Student: This site mixes aromatic and aliphatic side chains with charged ones, mostly lysine and arginine. How does a small helical binder cover the greasy parts while accommodating the charges? The target is a VapC family toxin of a type II toxin-antitoxin system, from the DPANN group.

Target sequence: MSVNKIVIDTDIFIDYLRGWPNAKSFFEKIESTHIFFSAVTEAEILSGKECSKPERIKGAFEILSRGTKIPVDNRIAKFSGYLRRTYDVEVVSDAIIAATALVMKAKLITRNLKDFKKIKEISVEAPY

Starting binder: MEILTEEEKDKAFDKLFEAFMELIAAGDISAEKKRKILKLLLKFADDEEITADDFEEYLSEIKQ

The two are predicted to dock like this:
Amino acid sequence: MSVNKIVIDTDIFIDYLRGWPNAKSFFEKIESTHIFFSAVTEAEILSGKECSKPERIKGAFEILSRGTKIPVDNRIAKFSGYLRRTYDVEVVSDAIIAATALVMKAKLITRNLKDFKKIKEISVEAPY
Amino acid sequence: MEILTEEEKDKAFDKLFEAFMELIAAGDISAEKKRKILKLLLKFADDEEITADDFEEYLSEIKQ
Repeated sequence: MSVNKIVIDTDIFIDYLRGWPNAKSFFEKIESTHIFFSAVTEAEILSGKECSKPERIKGAFEILSRGTKIPVDNRIAKFSGYLRRTYDVEVVSDAIIAATALVMKAKLITRNLKDFKKIKEISVEAPY
Repeated sequence: MEILTEEEKDKAFDKLFEAFMELIAAGDISAEKKRKILKLLLKFADDEEITADDFEEYLSEIKQ
């Protein structure tokens, strides 16, 4: 039996923190799946408006604790630069997230298909 | 049995990646060749035990 690996983009966590039912259902559906996320996603979540309210901070740490945080190490940094140059990825955090999916041999879960589907080396899927 | 240390593997990876980016900058490399070399680099990064001979084989494959 193969283990499915997924890397979850920032926007999916934000949807969850906003209380959107589709995001809640998605995280319930994948409860037994190996979940990965980039350290850059944590930075984006903690710097975002959803964490500007004290009552939301605990929820952010709780949902992130369900996944494995992947640091931006030497290989991911280098692949990020390659992907960004090759596909004209405008936002460096997107290139880092894509490179994380590439290195982890994982499917990238994001609502932002337009920006990520152009990156031919990764598999991208919207959860809802 | 000359398995590279983690530091030596990191430096070897830097050299392989440098060779790759030089080929891209030179402009005589097809999109298919770029993806083939990317797969080789991913394989190198994933191998937990790399010897000096393995590194030289990877380097040779990239530069051919």

Tutor: The starting binder has no reliably predicted placement. All structures and effects here are computed, and none has been confirmed by experiment.

Student: What about glutamate in place of the binder's Asp14, in helix 1, with phenylalanine in place of Lys34, in helix 2?

Tutor: The predicted effect is negative. Neither version docks convincingly, so contacts cannot explain it.

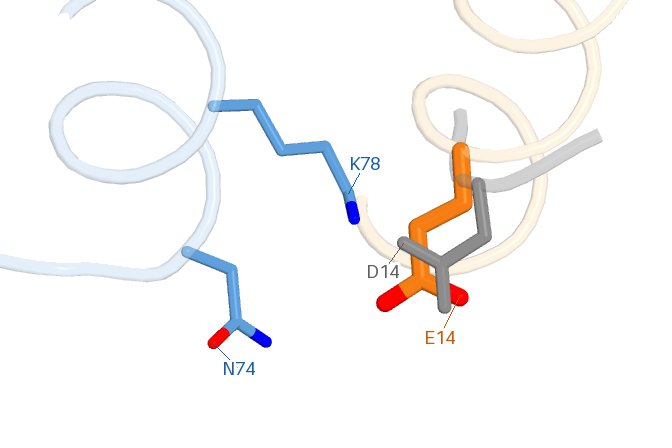
Glutamate in place of Asp14 near target Asn74 and Lys78, with the old side chain gray, the new one orange and the target blue. Throughout, dashed lines are the polar contacts of just the one model drawn; some don't hold up in repeat predictions, and the text doesn't count them.

Student: And phenylalanine in place of Asp14, with asparagine in place of Arg35?

Tutor: Also negative. The placement remains uncertain, and the starting design stays the running best.

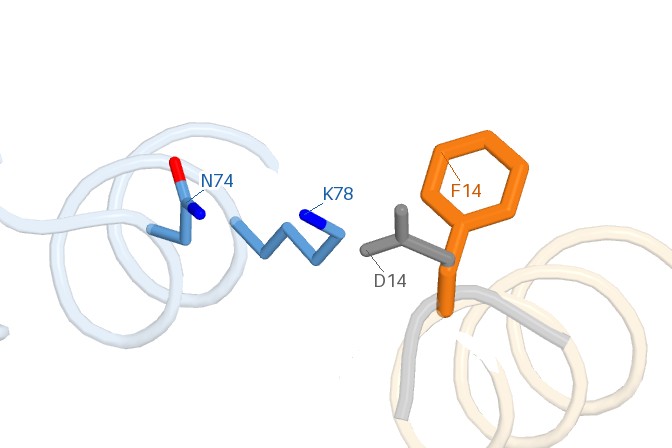
Phenylalanine in place of Asp14, with target Asn74 and Lys78.

Student: Glutamine in place of Lys34, alone?

Tutor: The predicted effect is positive, making this mutant the running best. A defined complex appears, with Gln34 hydrogen bonding to the target's Tyr82 and resting against it. Removing a positive charge may also help near such a basic surface.

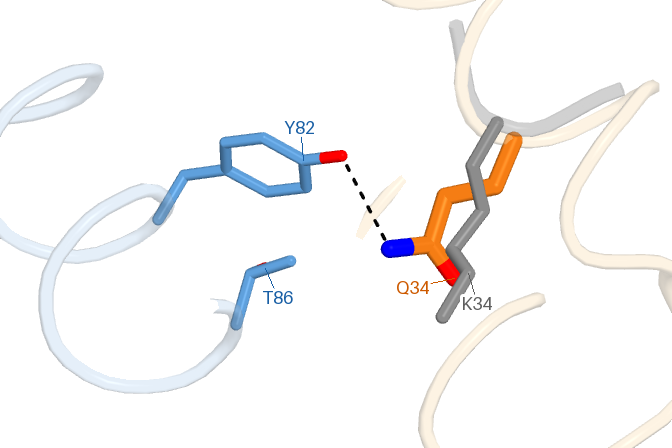
Glutamine in place of Lys34, with target Tyr82 and Thr86.

Student: Histidine in place of Phe13, in helix 1?

Tutor: Strongly negative. Phe13 lies against the target's Arg75, Lys78 and Phe79, and with histidine the docking becomes unreliable. Arginine and lysine have long hydrocarbon stems, which probably suit a nonpolar ring better than a smaller, polar one.

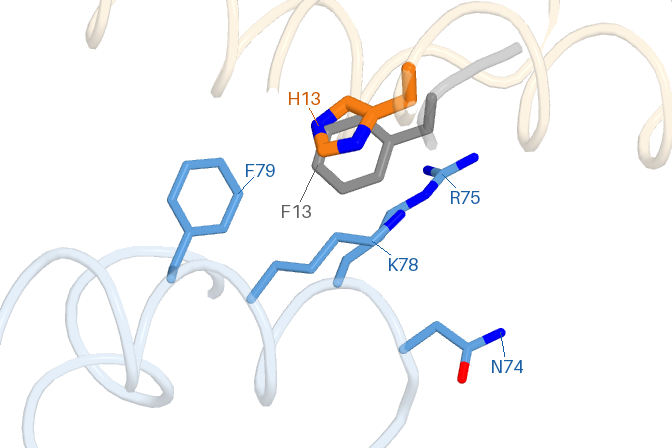
Histidine in place of Phe13, with target Asn74, Arg75, Lys78 and Phe79.

Student: Tyrosine in place of both Phe13 and Gln34?

Tutor: The predicted effect is large and negative. No dependable complex remains to show either the Phe13 packing or the Gln34 hydrogen bond. Either mutation could be responsible.

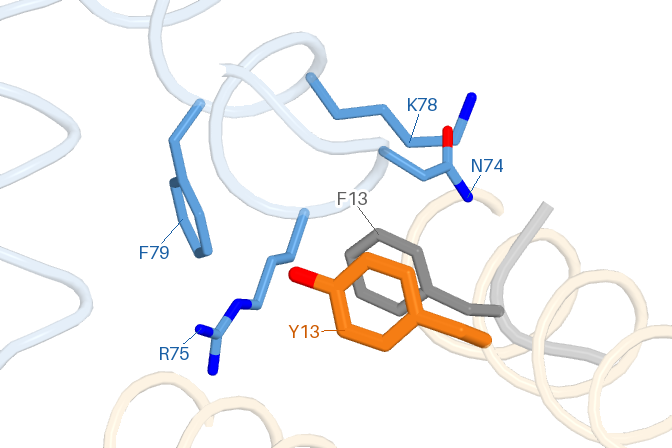
Tyrosine in place of Phe13, with target Asn74, Arg75, Lys78 and Phe79.

Student: Glycine in place of Ala45, in helix 2?

Tutor: This one is positive and joins the running best. Both residues only graze the target's Arg75, but the binder's Asp46 now forms a salt bridge with it. Glycine usually costs helix stability, yet here it may let the neighboring acid settle into position.

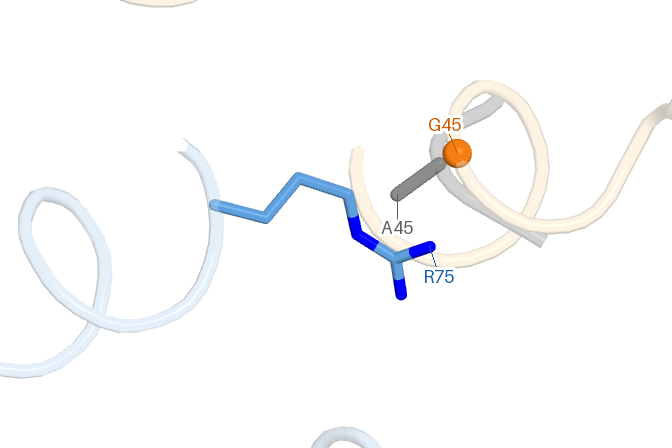
Glycine in place of Ala45, with target Arg75.

Student: Isoleucine in place of Asp14, with methionine in place of Leu41?

Tutor: The prediction turns sharply negative. Asp14 hydrogen bonds to the target's Asn74 and pairs with Lys78, while Leu41 meets target Phe79. The mutant has no trustworthy placement. Isoleucine cannot make those polar bonds, and methionine is floppier than leucine, but their contributions cannot be separated.

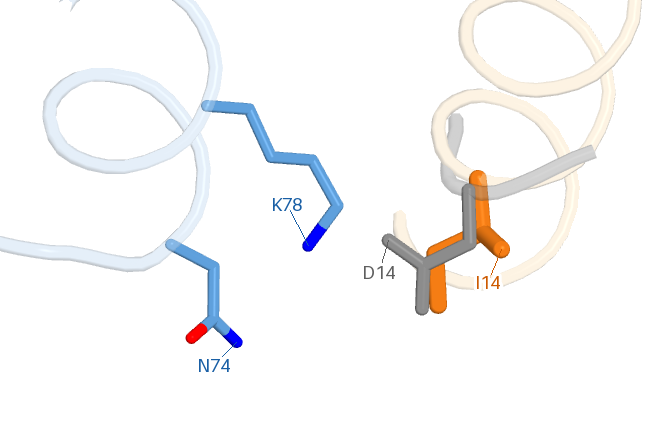
Isoleucine in place of Asp14, with target Asn74 and Lys78.

Student: Asparagine in place of Phe13?

Tutor: Strongly negative. Asparagine merely brushes the target's Asn74, Arg75 and Lys78, and misses Phe79. Like histidine, it suggests that this spot needs a broad nonpolar surface.

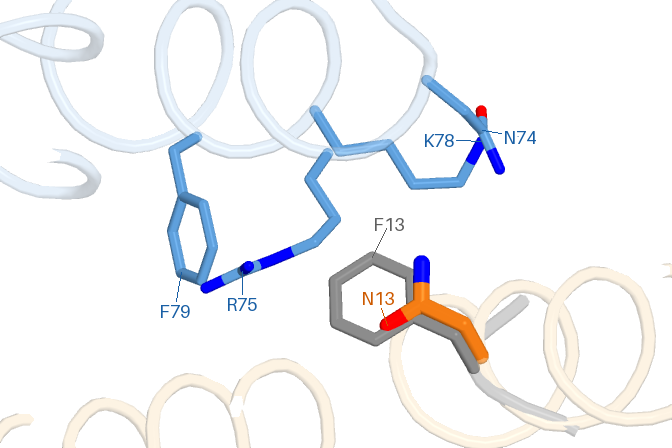
Asparagine in place of Phe13, with target Asn74, Arg75, Lys78 and Phe79.

Student: Valine in place of Leu38, in helix 2, with serine in place of Gly45?

Tutor: The predicted effect is about neutral, so neither is kept. Leu38 touches the target's Phe79, Tyr82 and Glu121, whereas valine touches Tyr82 and Leu102. Serine skims target Arg75 and Val103. Arg75 trades its salt bridge with binder Asp46 for one with Asp10, and gains a hydrogen bond to the binder's Phe44 backbone. Binder Asp14 and Met21 lose packing against Lys78 and Arg85, respectively. Gains and losses may cancel.

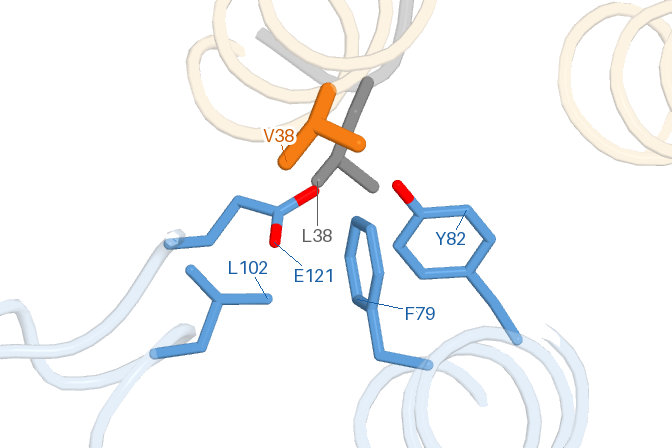
Valine in place of Leu38, with target Phe79, Tyr82, Leu102 and Glu121.

Student: Histidine in place of Phe17, in helix 1, with serine in place of Gly45?

Tutor: Here the effect is large and negative. Phe17 covers the target's Lys78 and Phe79, but histidine retains only Lys78. Although serine hydrogen bonds to target Arg75, binder Met21 leaves Arg85 and Gln34 loses its bond to Tyr82. I suspect the histidine, since serine appeared in a neutral mutant, but this pair cannot prove it.

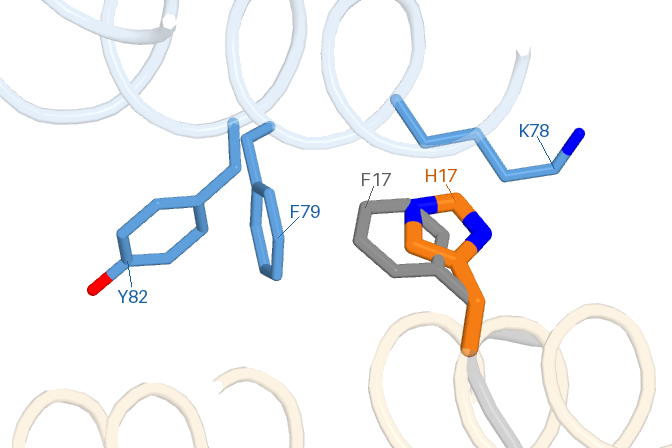
Histidine in place of Phe17, with target Lys78, Phe79 and Tyr82.

Student: Valine in place of Leu38, with alanine in place of Ile50, in a loop?

Tutor: The predicted effect is positive, and both enter the running best. Valine keeps the target's Phe79 and Tyr82 and exchanges Glu121 for Leu102, a more natural partner for hydrocarbon. Position 50 has no lasting target contact either way, though it could act through the fold, so the credit stays with the pair.

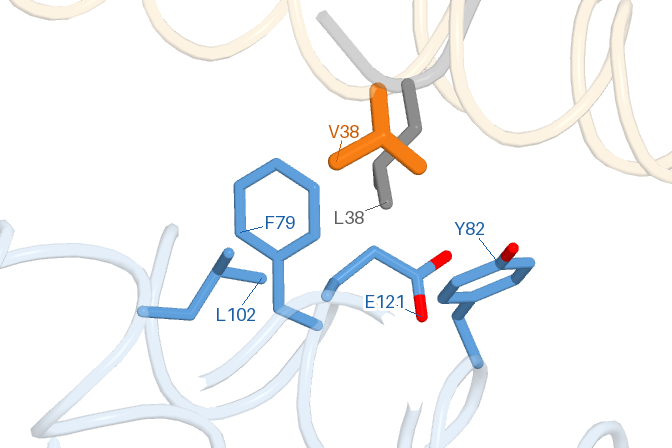
Valine in place of Leu38, with target Phe79, Tyr82, Leu102 and Glu121.

Student: Glutamate in place of Arg35, in helix 2?

Tutor: That comes out negative. Arg35 rests against the target's Glu121, while glutamate finds no stable partner, plausibly because like charges repel. Binder Phe17 picks up target Tyr82, but Val38 loses Phe79 and Leu102.

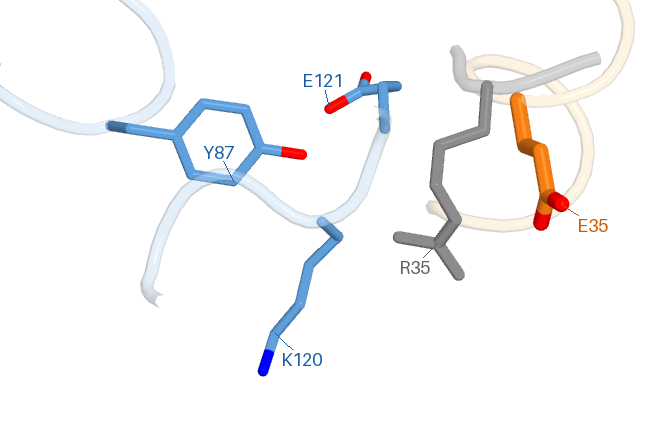
Glutamate in place of Arg35, with target Tyr87, Lys120 and Glu121.

Student: Glutamate in place of Asp14, now by itself?

Tutor: The predicted effect is negative. Aspartate's bonds to the target's Asn74 and Lys78 give way to a glancing contact with Lys78. The charge is unchanged, so the extra methylene probably puts the carboxylate out of position.

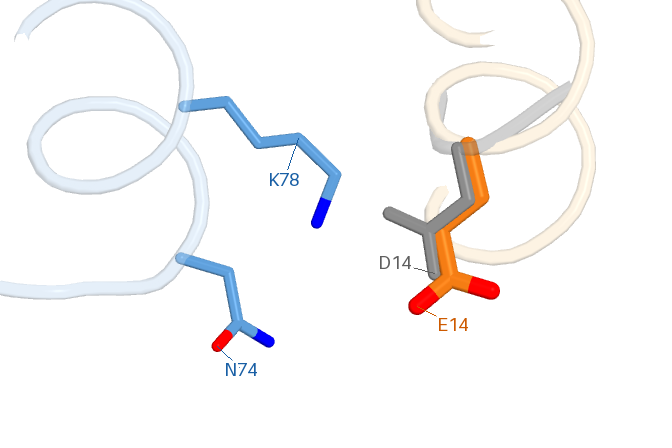
Glutamate in place of Asp14, with target Asn74 and Lys78.

Student: Proline in place of Arg35, with tyrosine in place of Gly45?

Tutor: Negative overall. Proline touches the target's Lys120 as well as Glu121, and tyrosine leans on Arg75. Binder Met21 and Gln34 gain Tyr82 and Val38 gains Glu121, but Phe13 loses Lys78 and Met21 loses Arg85. Proline may strain the helix, or tyrosine may shift it. Added contacts need not mean a better fit.

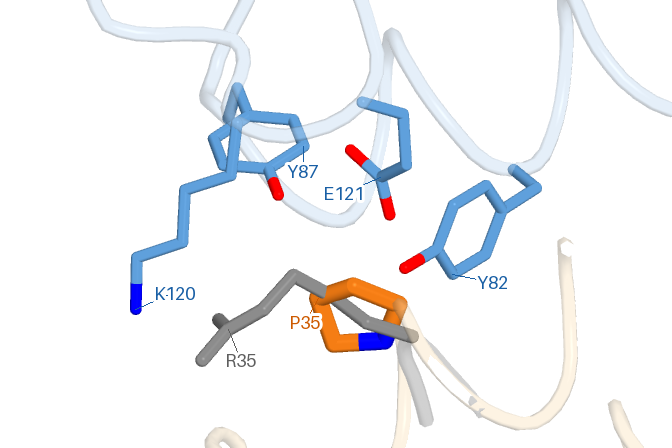
Proline in place of Arg35, with target Tyr82, Tyr87, Lys120 and Glu121.

Student: Serine in place of both Met1 and Asp14?

Tutor: The effect is predicted to be positive, and this becomes the running best. Position 1, at the binder's tip, stays clear of the target. Ser14 keeps the hydrogen bond to target Asn74 but gives up Lys78, and Val38 loses target Leu102. Those contacts do not explain the gain, nor is either mutation isolated, but the Lys78 salt bridge appears dispensable.

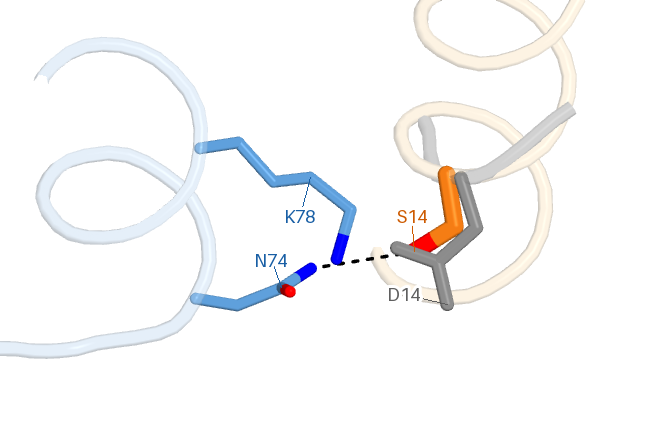
Serine in place of Asp14, with target Asn74 and Lys78.

Student: Phenylalanine in place of Leu42, with glutamate in place of Asp46, both in helix 2?

Tutor: The predicted effect is heavily negative. Leu42 nestles among the target's Phe79, Leu102 and Val103, and Asp46 forms salt bridges with Arg75 and Lys105. The mutant no longer docks reliably. Both replacements are larger, and either might spoil a close fit.

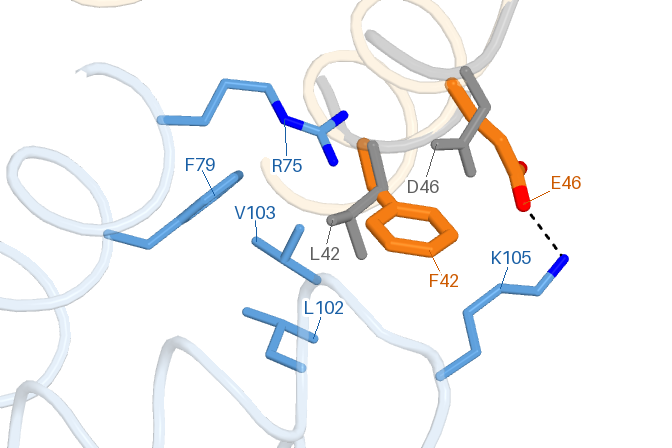
Phenylalanine in place of Leu42 and glutamate in place of Asp46, with target Arg75, Phe79, Leu102, Val103 and Lys105.

Student: Leucine in place of Phe17?

Tutor: Strongly negative. Like histidine, leucine keeps the target's Lys78 but loses Phe79. Binder Asp10 and Ser14 let go of Asn74, and Arg35 leaves Glu121. New links from binder Asp10 to Lys78, Gln34 to Tyr82 and Val38 to Leu102 do not compensate. Hydrophobicity alone seems insufficient without the ring's reach and shape.

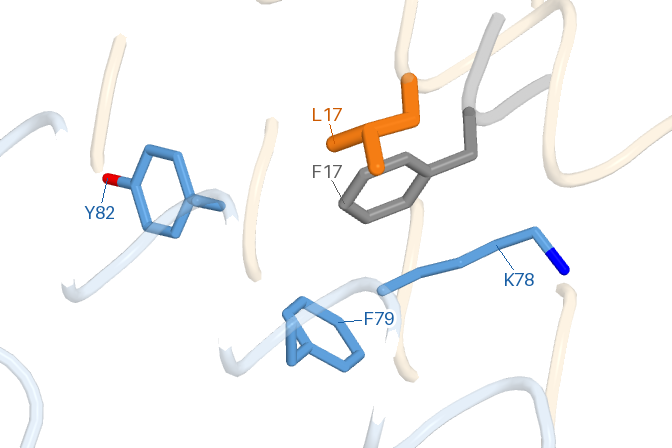
Leucine in place of Phe17, with target Lys78, Phe79 and Tyr82.

Student: Which design is best overall?

Tutor: The one carrying Ser1, Ser14, Gln34, Val38, Gly45 and Ala50. It is predicted to be far better than the start, with a confidently modelled interface.

Final binder: SEILTEEEKDKAFSKLFEAFMELIAAGDISAEKQRKIVKLLLKFGDDEEATADDFEEYLSEIKQ

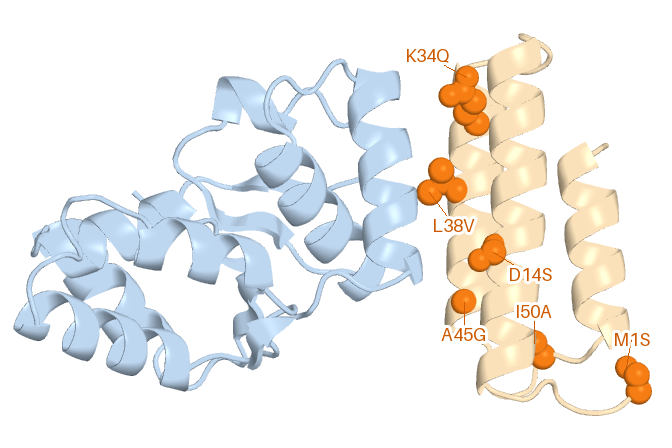
The whole final complex, with the target pale blue, the binder pale orange and side chains that differ from the start as orange spheres.

Student: So what does this target want from a binder?

Tutor: The predictions favor a nonpolar center around the target's Phe79, built from binder Phe13 and Phe17 and the aliphatic Val38, Leu41 and Leu42. Binder Phe20, Ile24 and Val38 cover target Tyr82, and Met21 meets Arg85.

At the rim, they favor short polar side chains at binder positions 10 and 14 for target Asn74, aspartate at 46 for Arg75 and Lys105, and arginine at 35 beside Glu121. Glycine at 45 and glutamine at 34 each help, although Gln34 has no steady target contact in the final model.

They disfavor replacing Phe13 or Phe17, putting glutamate at 14 or 35, and enlarging positions 42 and 46 together.